# Designing a small helical binder for a putative pre-16S rRNA nuclease

How can a small protein grip a surface where hydrophobic side chains lie among charged ones? It must cover the greasy patches without stripping water from charges that it cannot pair. Our target, a putative pre-16S rRNA nuclease from Candidatus Doudnabacteria, poses this problem to an 88-residue minibinder.

Target sequence: MRILALDWGSKRVGAAISDEEGKIAFPMEHAIETKNATEEIKKIIIEHNVGRVLVGLPRSTEGSEGHSAGLLRKFASSLAQQTGIEITFLDERFTTVEATKLLRTQGLSEKKQRPIKDNLAAQIMLQRFLDTNSPV

Starting binder: MSAEEQLILQFANLQNQINETERKIKKDKSLTQKDIRKLFKRLKEKFKYAEEHYIKKSPKAFKGRLKTYEKLEKRAEKVKEKLLKERQ

Here is the predicted structure of the unmutated complex.
């Protein structure tokens, strides 16, 4: 069963997808614009036979949920209703910072980081979920 | 996404996978040498996947990044050897 992870942003949604066994996370190869997210995500679900979706919740550094998280939960509930797919929410503080650090070690300028950073942040989130739920 | 950007993304992913594997082992002192070898076997499978699905499909872009990839492979082996030695 493939798992799709989403890292929600105001303009773009970062995305990553697992292998069929749910062990290895891969960043998606293209960016998703937030304005088109519902249709693109439904397309990915069908094309890749996705069985589960993870959605990163934006939280403050203090761990509280803001108004934006409420809007995201409404979007995720609509997606679940339309697709019948299980939606899981994750606390994803700091994955963008981690993605930036990894890309900096590869020698990328900030400009070159933008098209891939969102999907790498989603991949970090997904891989941690998979590793936490996988026995040795 | 260009072929070069895709390889950079995949190499950053592999770098993260090394870090996460090391962190998992350091966090759980109950893991045996057998468990550590199993985790690094999984890490090697991730390297093989990247070879088959990204590197082999982009040989020209990979040529410019061969040394970076070799350093990642060497680092993974060095971390494995260190962690196994610590569990002796």
């Amino acid at each position: 069963m493939r798992i799709l992870a989403l890292d929600w942003g105001s303009k773009r949604v970062g995305a990553a997808i697992s292998d069929e066994e749910g062990k290895i996370a891969f960043p998606m190869e293209h960016a998703i614009e937030t304005k088109n997210a519902t249709e693109e995500i439904k397309k990915i679900i069908i094309e890749h036979n996705v069985g589960r979706v993870l959605v990163g919740l934006p939280r403050s550094t203090e761990g509280s949920e803001g108004h934006s998280a409420g809007l995201l939960r409404k979007f995720a509930s609509s997606l679940a209703q339309q697709t019948g797919i299980e939606i899981t929410f994750l606390d994803e503080r700091f994955t963008t910072v981690e993605a930036t650090k990894l890309l900096r070690t590869q020698g990328l300028s900030e400009k070159k980081q933008r098209p891939i950073k969102d999907n790498l942040a989603a991949q970090i989130m997904l891989q941690r979920f998979l590793d936490t739920n996988s026995p040795v | 996404m260009s072929a070069e950007e895709q390889l950079i993304l995949q190499f950053a992913n592999l770098q993260n996978q090394i870090n996460e594997t090391e962190r998992k082992i350091k966090k759980d002192k109950s893991l045996t040498q057998k468990d550590i070898r199993k985790l690094f076997k999984r890490l090697k499978e991730k390297f093989k996947y990247a070879e088959e699905h990204y590197i082999k499909k982009s040989p020209k872009a990979f040529k410019g990044r061969l040394k970076t990839y070799e350093k990642l492979e060497k680092r993974a082996e060095k971390v494995k050897e260190k962690l196994l030695k610590e569990r002796q």

All structures and binding outcomes here are computational estimates, and none has been measured. Each mutant is built on the best design so far, the incumbent, and displaces it only if predicted to be better. Replacements are always in the binder.

## 1. A12H+N16E

A12 and N16, on the binder's first helix, both rest against target L102. The binder bearing A12H+N16E is predicted to engage the target far less tightly than the incumbent does. No reliable pose emerges. A bulky ring or a new charge may suit this hydrophobic spot poorly, but their effects cannot be separated.

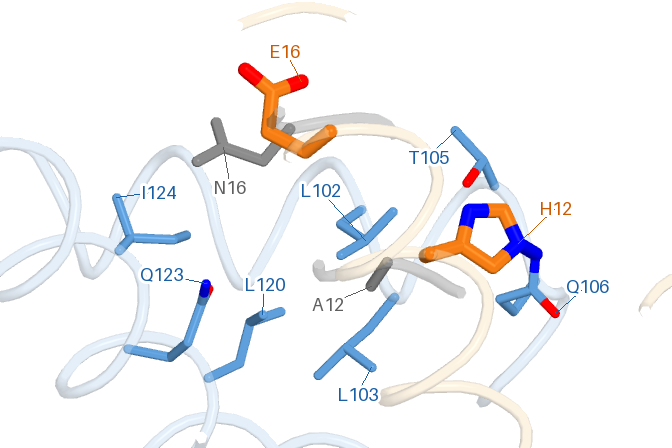
A12H+N16E near target L102, Q106 and L120, with old side chains gray, new ones orange and target residues blue. Dashes in these pictures mark polar contacts in a single prediction; the text follows the consensus of the predictions, so the two can differ.

## 2. E20R

E20, further along that helix, forms a salt bridge with target R128. Judged against the incumbent, the mutant's modelled hold is looser. Its pose is uncertain, but charge reversal plausibly turns an attraction into a repulsion.

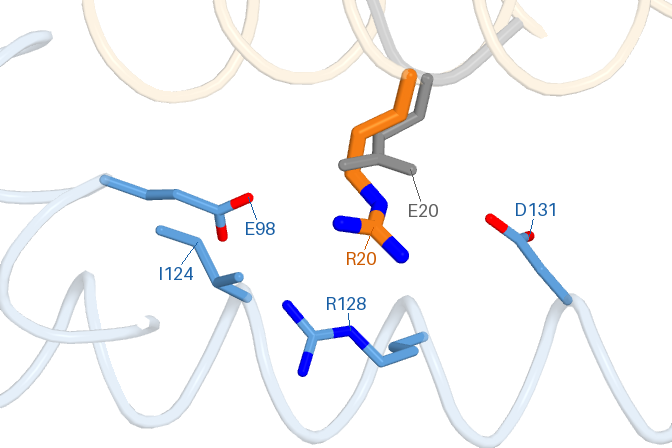
E20R with target E98, R128 and D131.

## 3. I55K

I55, on the second helix, has no lasting target contact. Of the two, incumbent and mutant, the better predicted binder is the mutant, by a wide margin, and I55K is carried forward.

K55 makes no lasting contact either. Elsewhere, binder M1 gains a backbone hydrogen bond with target E29, and binder Q10 bonds to the backbone of target A25, while binder N13 and K38 lose hydrogen bonds. The benefit seems indirect, perhaps through how the helices settle.

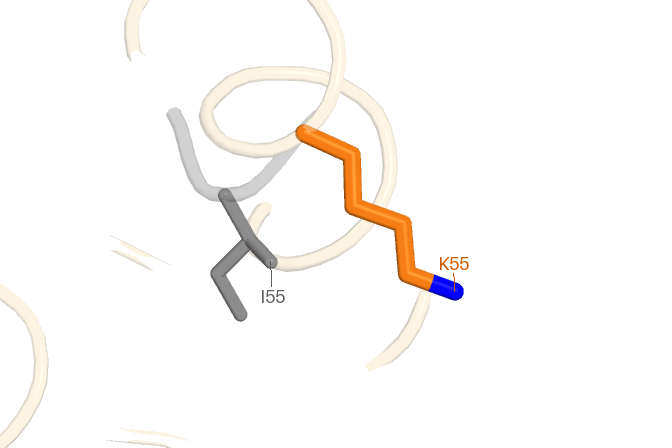
I55K, with the old binder laid onto the new pose and no target residue near enough to draw.

## 4. Q15M+Y54R

Binder Q15 touches target L102 and hydrogen-bonds to T105 and Q106; binder Y54 lies against target F26. The mutant is predicted to be much less able to bind. M15 keeps only the L102 contact, and R54 just grazes target F26 and P27. Lost hydrogen bonds, lost aromatic packing or both could be responsible.

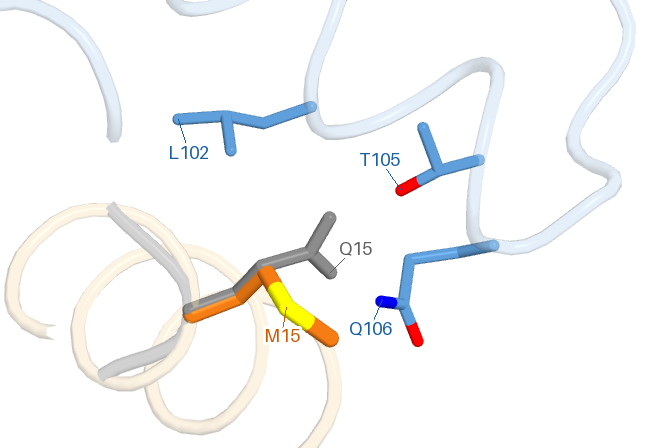
Q15M with target L102, T105 and Q106.

## 5. L31I

L31 sits in a binder loop, without steady target contact. With L31I, binding drops sharply, per the model. I31 also stays off the target, and the contacts do not explain the loss. Branching nearer the backbone might disturb the loop.

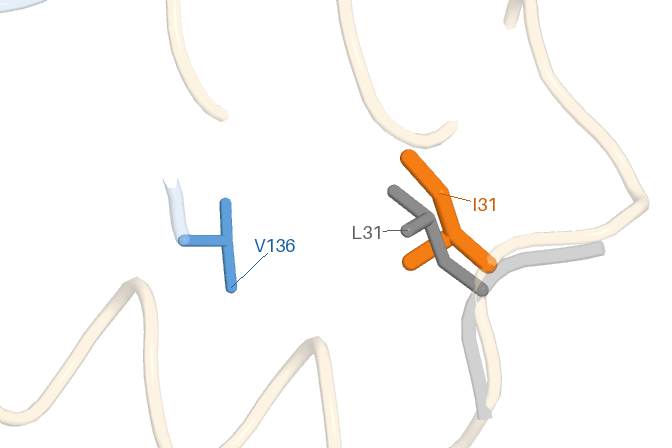
L31I with target V136.

## 6. Q17Y

Q17, on the first helix, meets target Q127. Compared with the incumbent, Q17Y produces much looser predicted binding. The tyrosine lies against target D131 instead, suggesting that the ring cannot occupy the glutamine's place.

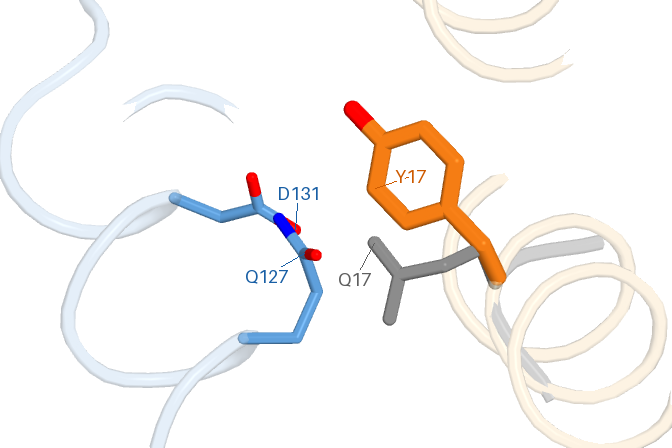
Q17Y with target Q127 and D131.

## 7. L9E+D35E

L9, on the first helix, nestles among target P27, I116 and L120; D35, on the second, has no steady partner. The binder bearing both replacements is expected to engage the target less tightly than the incumbent does.

E9 keeps those neighbours, adds target N119 and hydrogen-bonds to the L120 backbone, while E35 reaches target V136. Burying a carboxylate among hydrophobic groups probably costs more than these contacts repay, although D35E may contribute.

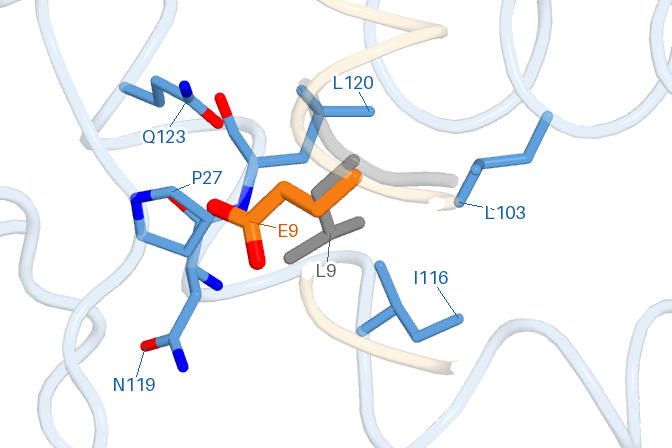
L9E with target P27, I116, N119 and L120.

## 8. L9A+Y49R

L9 again starts among target P27, I116 and L120. Y49, on the second helix, hydrogen-bonds to target D19 and leans on I24 and F26. Judged against the incumbent, the mutant's predicted hold is firmer, and both replacements are carried forward.

R49 forms salt bridges with target D19 and E21 and lies along K23 and I24. A9 retains target P27 and L120, while binder I8 now reaches target I116. Matching an acidic loop with a positive charge is an attractive explanation, but the smaller alanine may also help the helix seat.

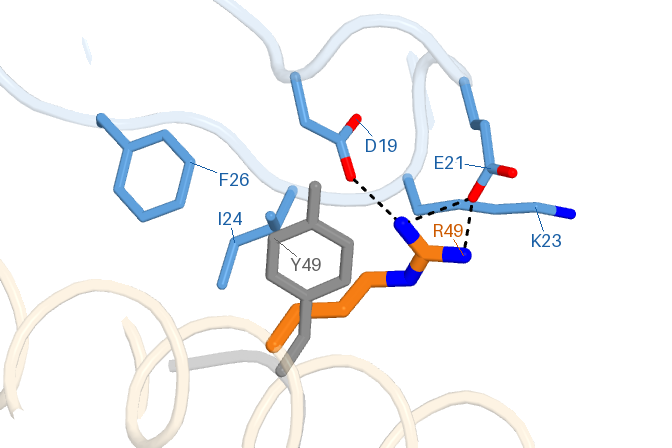
Y49R with target D19, E21, K23, I24 and F26.

## 9. N16Q

Binder N16 rests on target L102. Of incumbent and mutant, neither is the better predicted binder. Q16 keeps that contact, so a slightly longer neutral amide appears to fit.

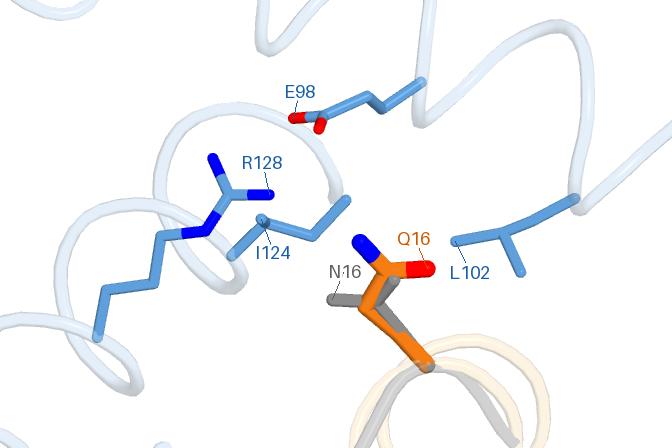
N16Q with target E98, L102, I124 and R128.

## 10. N13Y+Q17Y

N13 and Q17, a turn apart on the first helix, touch target Q123 and Q127 respectively. The mutant is predicted to be far less able to bind.

Y13 spreads over target L120, Q123, I124 and Q127, and Y17 hydrogen-bonds to target D131. However, binder M1 loses its backbone bond to target E29, and binder E5 leaves target P115. The rings may lever the helix's start out of position. Q17Y was already unfavorable alone, so N13Y's share is unclear.

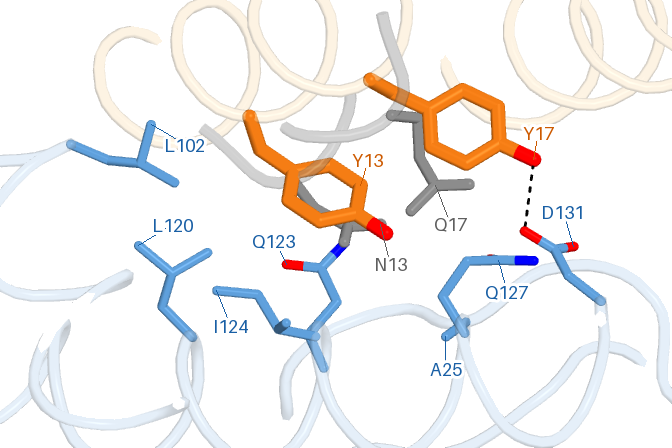
N13Y+Q17Y with target L120, Q123, I124, Q127 and D131.

## 11. Q15L

In this incumbent, binder Q15 contacts only target L102. With Q15L, modelled binding holds steady. Leucine preserves the contact, so an amide seems dispensable here. That casts suspicion on Y54R in mutant 4, although both the replacement and the background differ.

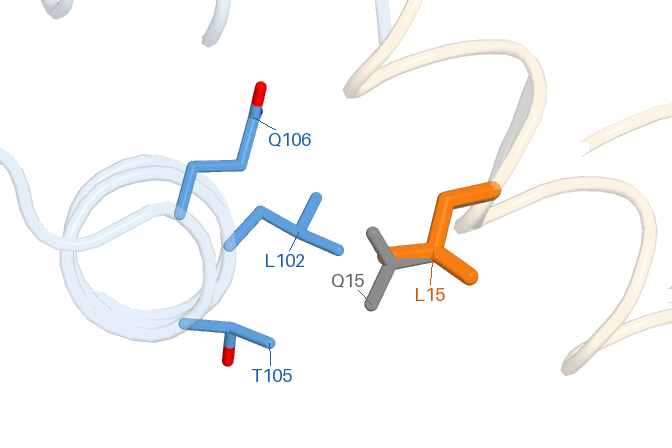
Q15L with target L102, T105 and Q106.

## 12. A9S+K82R

Binder A9 touches target P27 and L120; K82, on the third helix, has no steady target contact. Together the replacements produce equivalent predicted binding. S9 gives up L120 but hydrogen-bonds to target Q123, possibly an even trade. R82 stays off the interface.

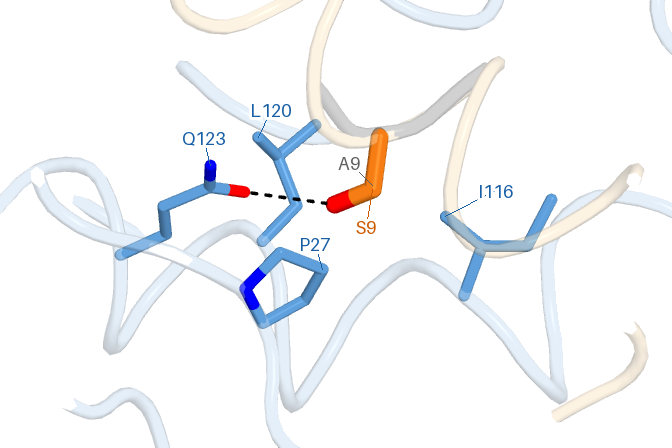
A9S with target P27, L120 and Q123.

## 13. Q10I+Q17N

Binder Q10 lies on target F26 and hydrogen-bonds to Q123 and the A25 backbone; binder Q17 meets target Q127. The mutant is expected to engage the target about as tightly as the incumbent does. I10 covers target I24 and F26, so hydrophobic packing may offset the lost bonds. N17 only brushes target Q127 and D131.

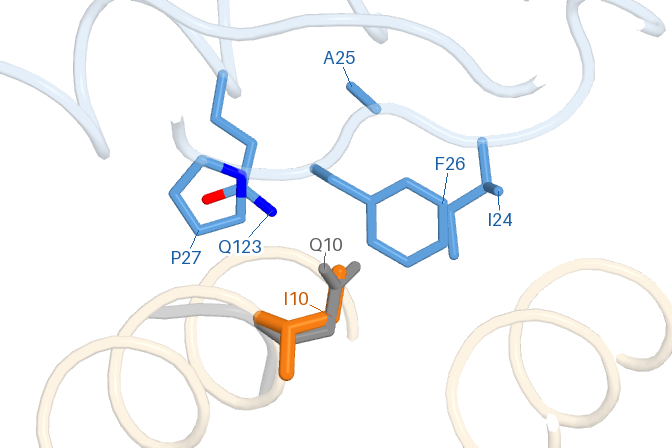
Q10I with target I24, A25, F26 and Q123.

## 14. Q6M

Q6, early in the first helix, lies against target E29. The mutant's modelled hold is neither firmer nor looser than the incumbent's. M6 adds contact with target P27, apparently too little to matter.

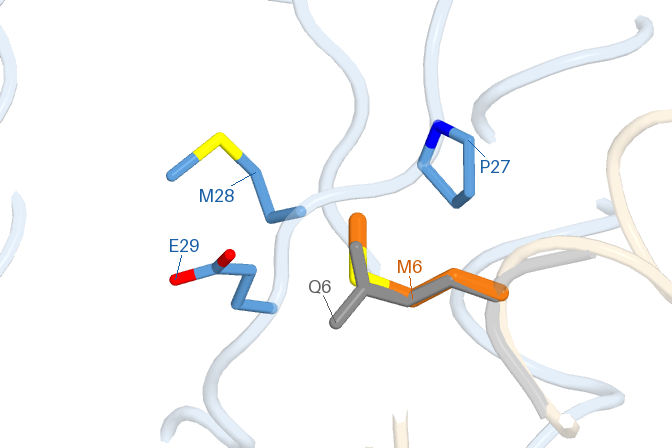
Q6M with target P27, M28 and E29.

## 15. N13F+K46V

Binder N13 touches target Q123. K46, on the second helix, lies along target Q127 and forms a salt bridge with D131. Of the two designs, the incumbent is by far the better predicted binder.

V46 touches target I24 and cannot make the salt bridge. F13 spreads out as Y13 did, and binder M1 and E5 lose the same contacts. The repetition suggests that a ring at position 13 displaces the helix, though the lost charge pair could matter too.

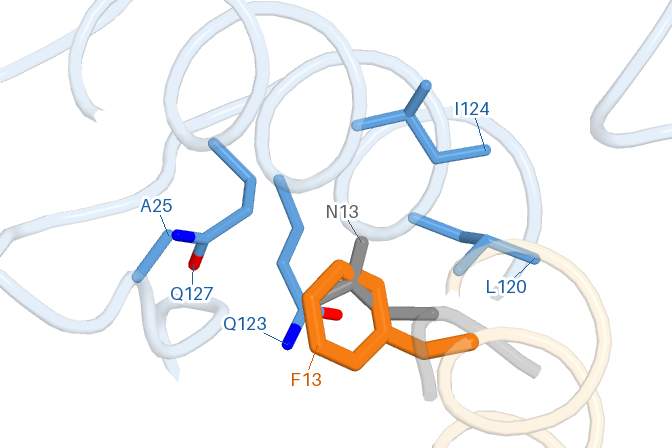
N13F with target L120, Q123, I124 and Q127.

## 16. R65N

R65, on the third helix, only skims target Q106. R65N is predicted to leave the binder just as able to bind. N65 has no steady contact, which suggests that the arginine's touch contributes little.

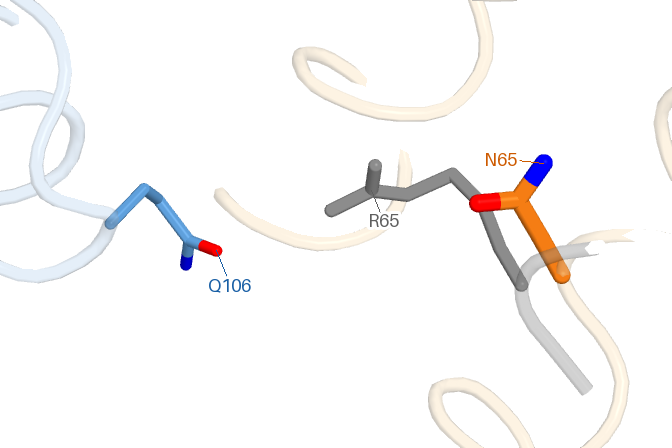
R65N with target Q106.

## 17. I8L

Binder I8 sits against target L108 and I116. With I8L, binding holds steady, per the model. Leucine reaches both, so this patch seems to accept either hydrophobic shape.

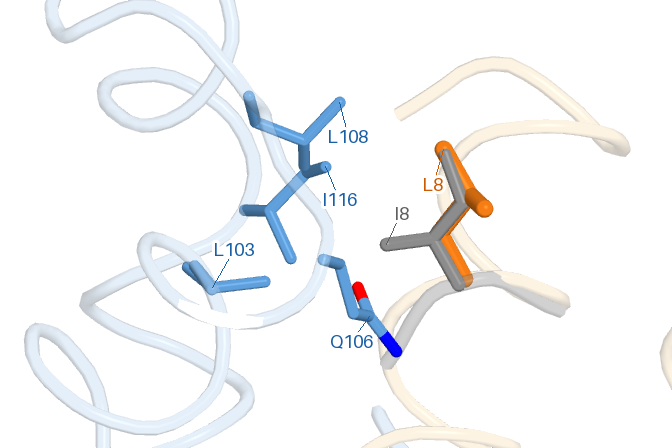
I8L with target L103, L108 and I116.

## 18. Q6L+Q17N

Binder Q6 and Q17 touch target E29 and Q127 respectively. Compared with the incumbent, this pair produces equivalent computed binding. L6 adds target P27, as methionine did, and N17 barely reaches Q127. Position 17 appears to tolerate shortening better than an aromatic ring.

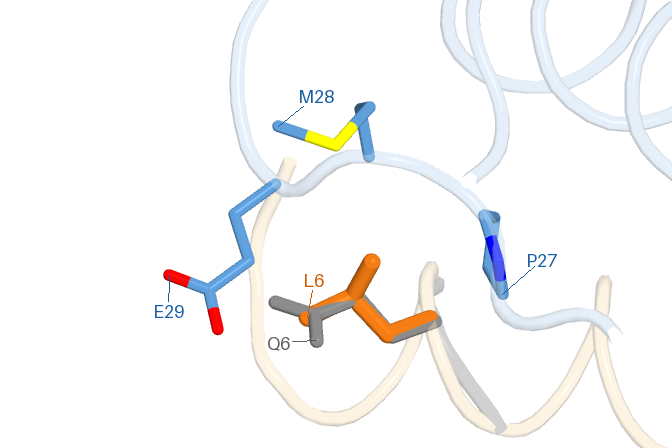
Q6L with target P27, M28 and E29.

## 19. N13A+K24E

On the binder's first helix, N13 touches target Q123 and K24 grazes target V136. The mutant is predicted to engage the target as tightly as the incumbent does. A13 still meets Q123, while E24 has no steady partner. Position 13 seems to need compactness more than an amide.

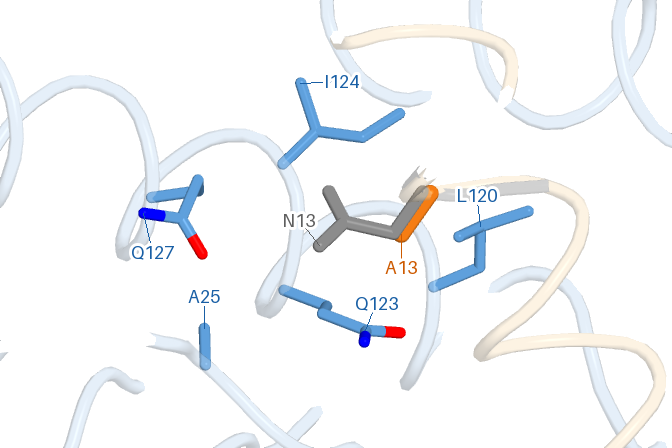
N13A with target L120, Q123 and I124.

## The best design and what the target wants

The best design is mutant 8, carrying L9A+Y49R+I55K. It is predicted to bind far better than the starting design, with a confidently modelled interface.

Final binder: MSAEEQLIAQFANLQNQINETERKIKKDKSLTQKDIRKLFKRLKEKFKRAEEHYKKKSPKAFKGRLKTYEKLEKRAEKVKEKLLKERQ

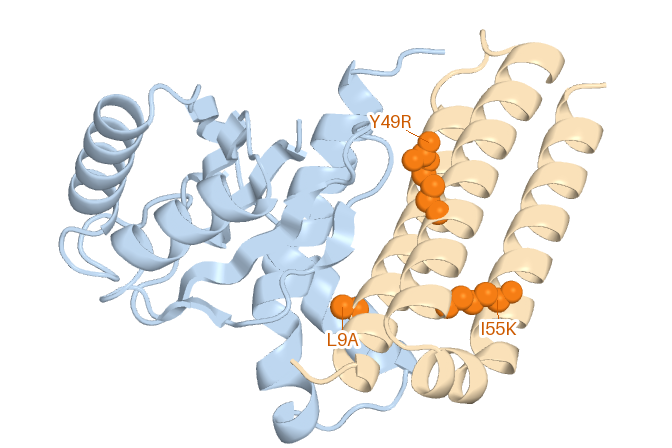
The final complex, with the target pale blue, the binder pale orange and side chains that differ from the start as orange spheres.

Along the binder's first helix, the predictions favor an aliphatic residue at position 8, against target L108 and I116, and a small uncharged one at 9, beside target P27. They favor a compact residue at 13, a neutral amide at 16 and 17, and glutamate at 20, facing target R128. Positions 6, 10 and 15 accept either glutamine or the hydrophobic side chains that proved neutral. The best design also pairs the M1 backbone with target E29.

On the second helix, the favored design offers positive charges to target acids: R49 to D19 and E21, K46 to D131, and K57 to E29. Binder Y54 covers target F26. Evidence for individual residues here comes from contacts and paired replacements, so it is less direct. Away from the interface, the predictions favor lysine at 55 and leucine at 31.

They argue against arginine at 20, tyrosine at 17 and, less certainly, rings at 12 or 13 and acids at 9 or 16. Extra contacts alone do not improve predicted binding here, particularly when they come with a loss of grip elsewhere.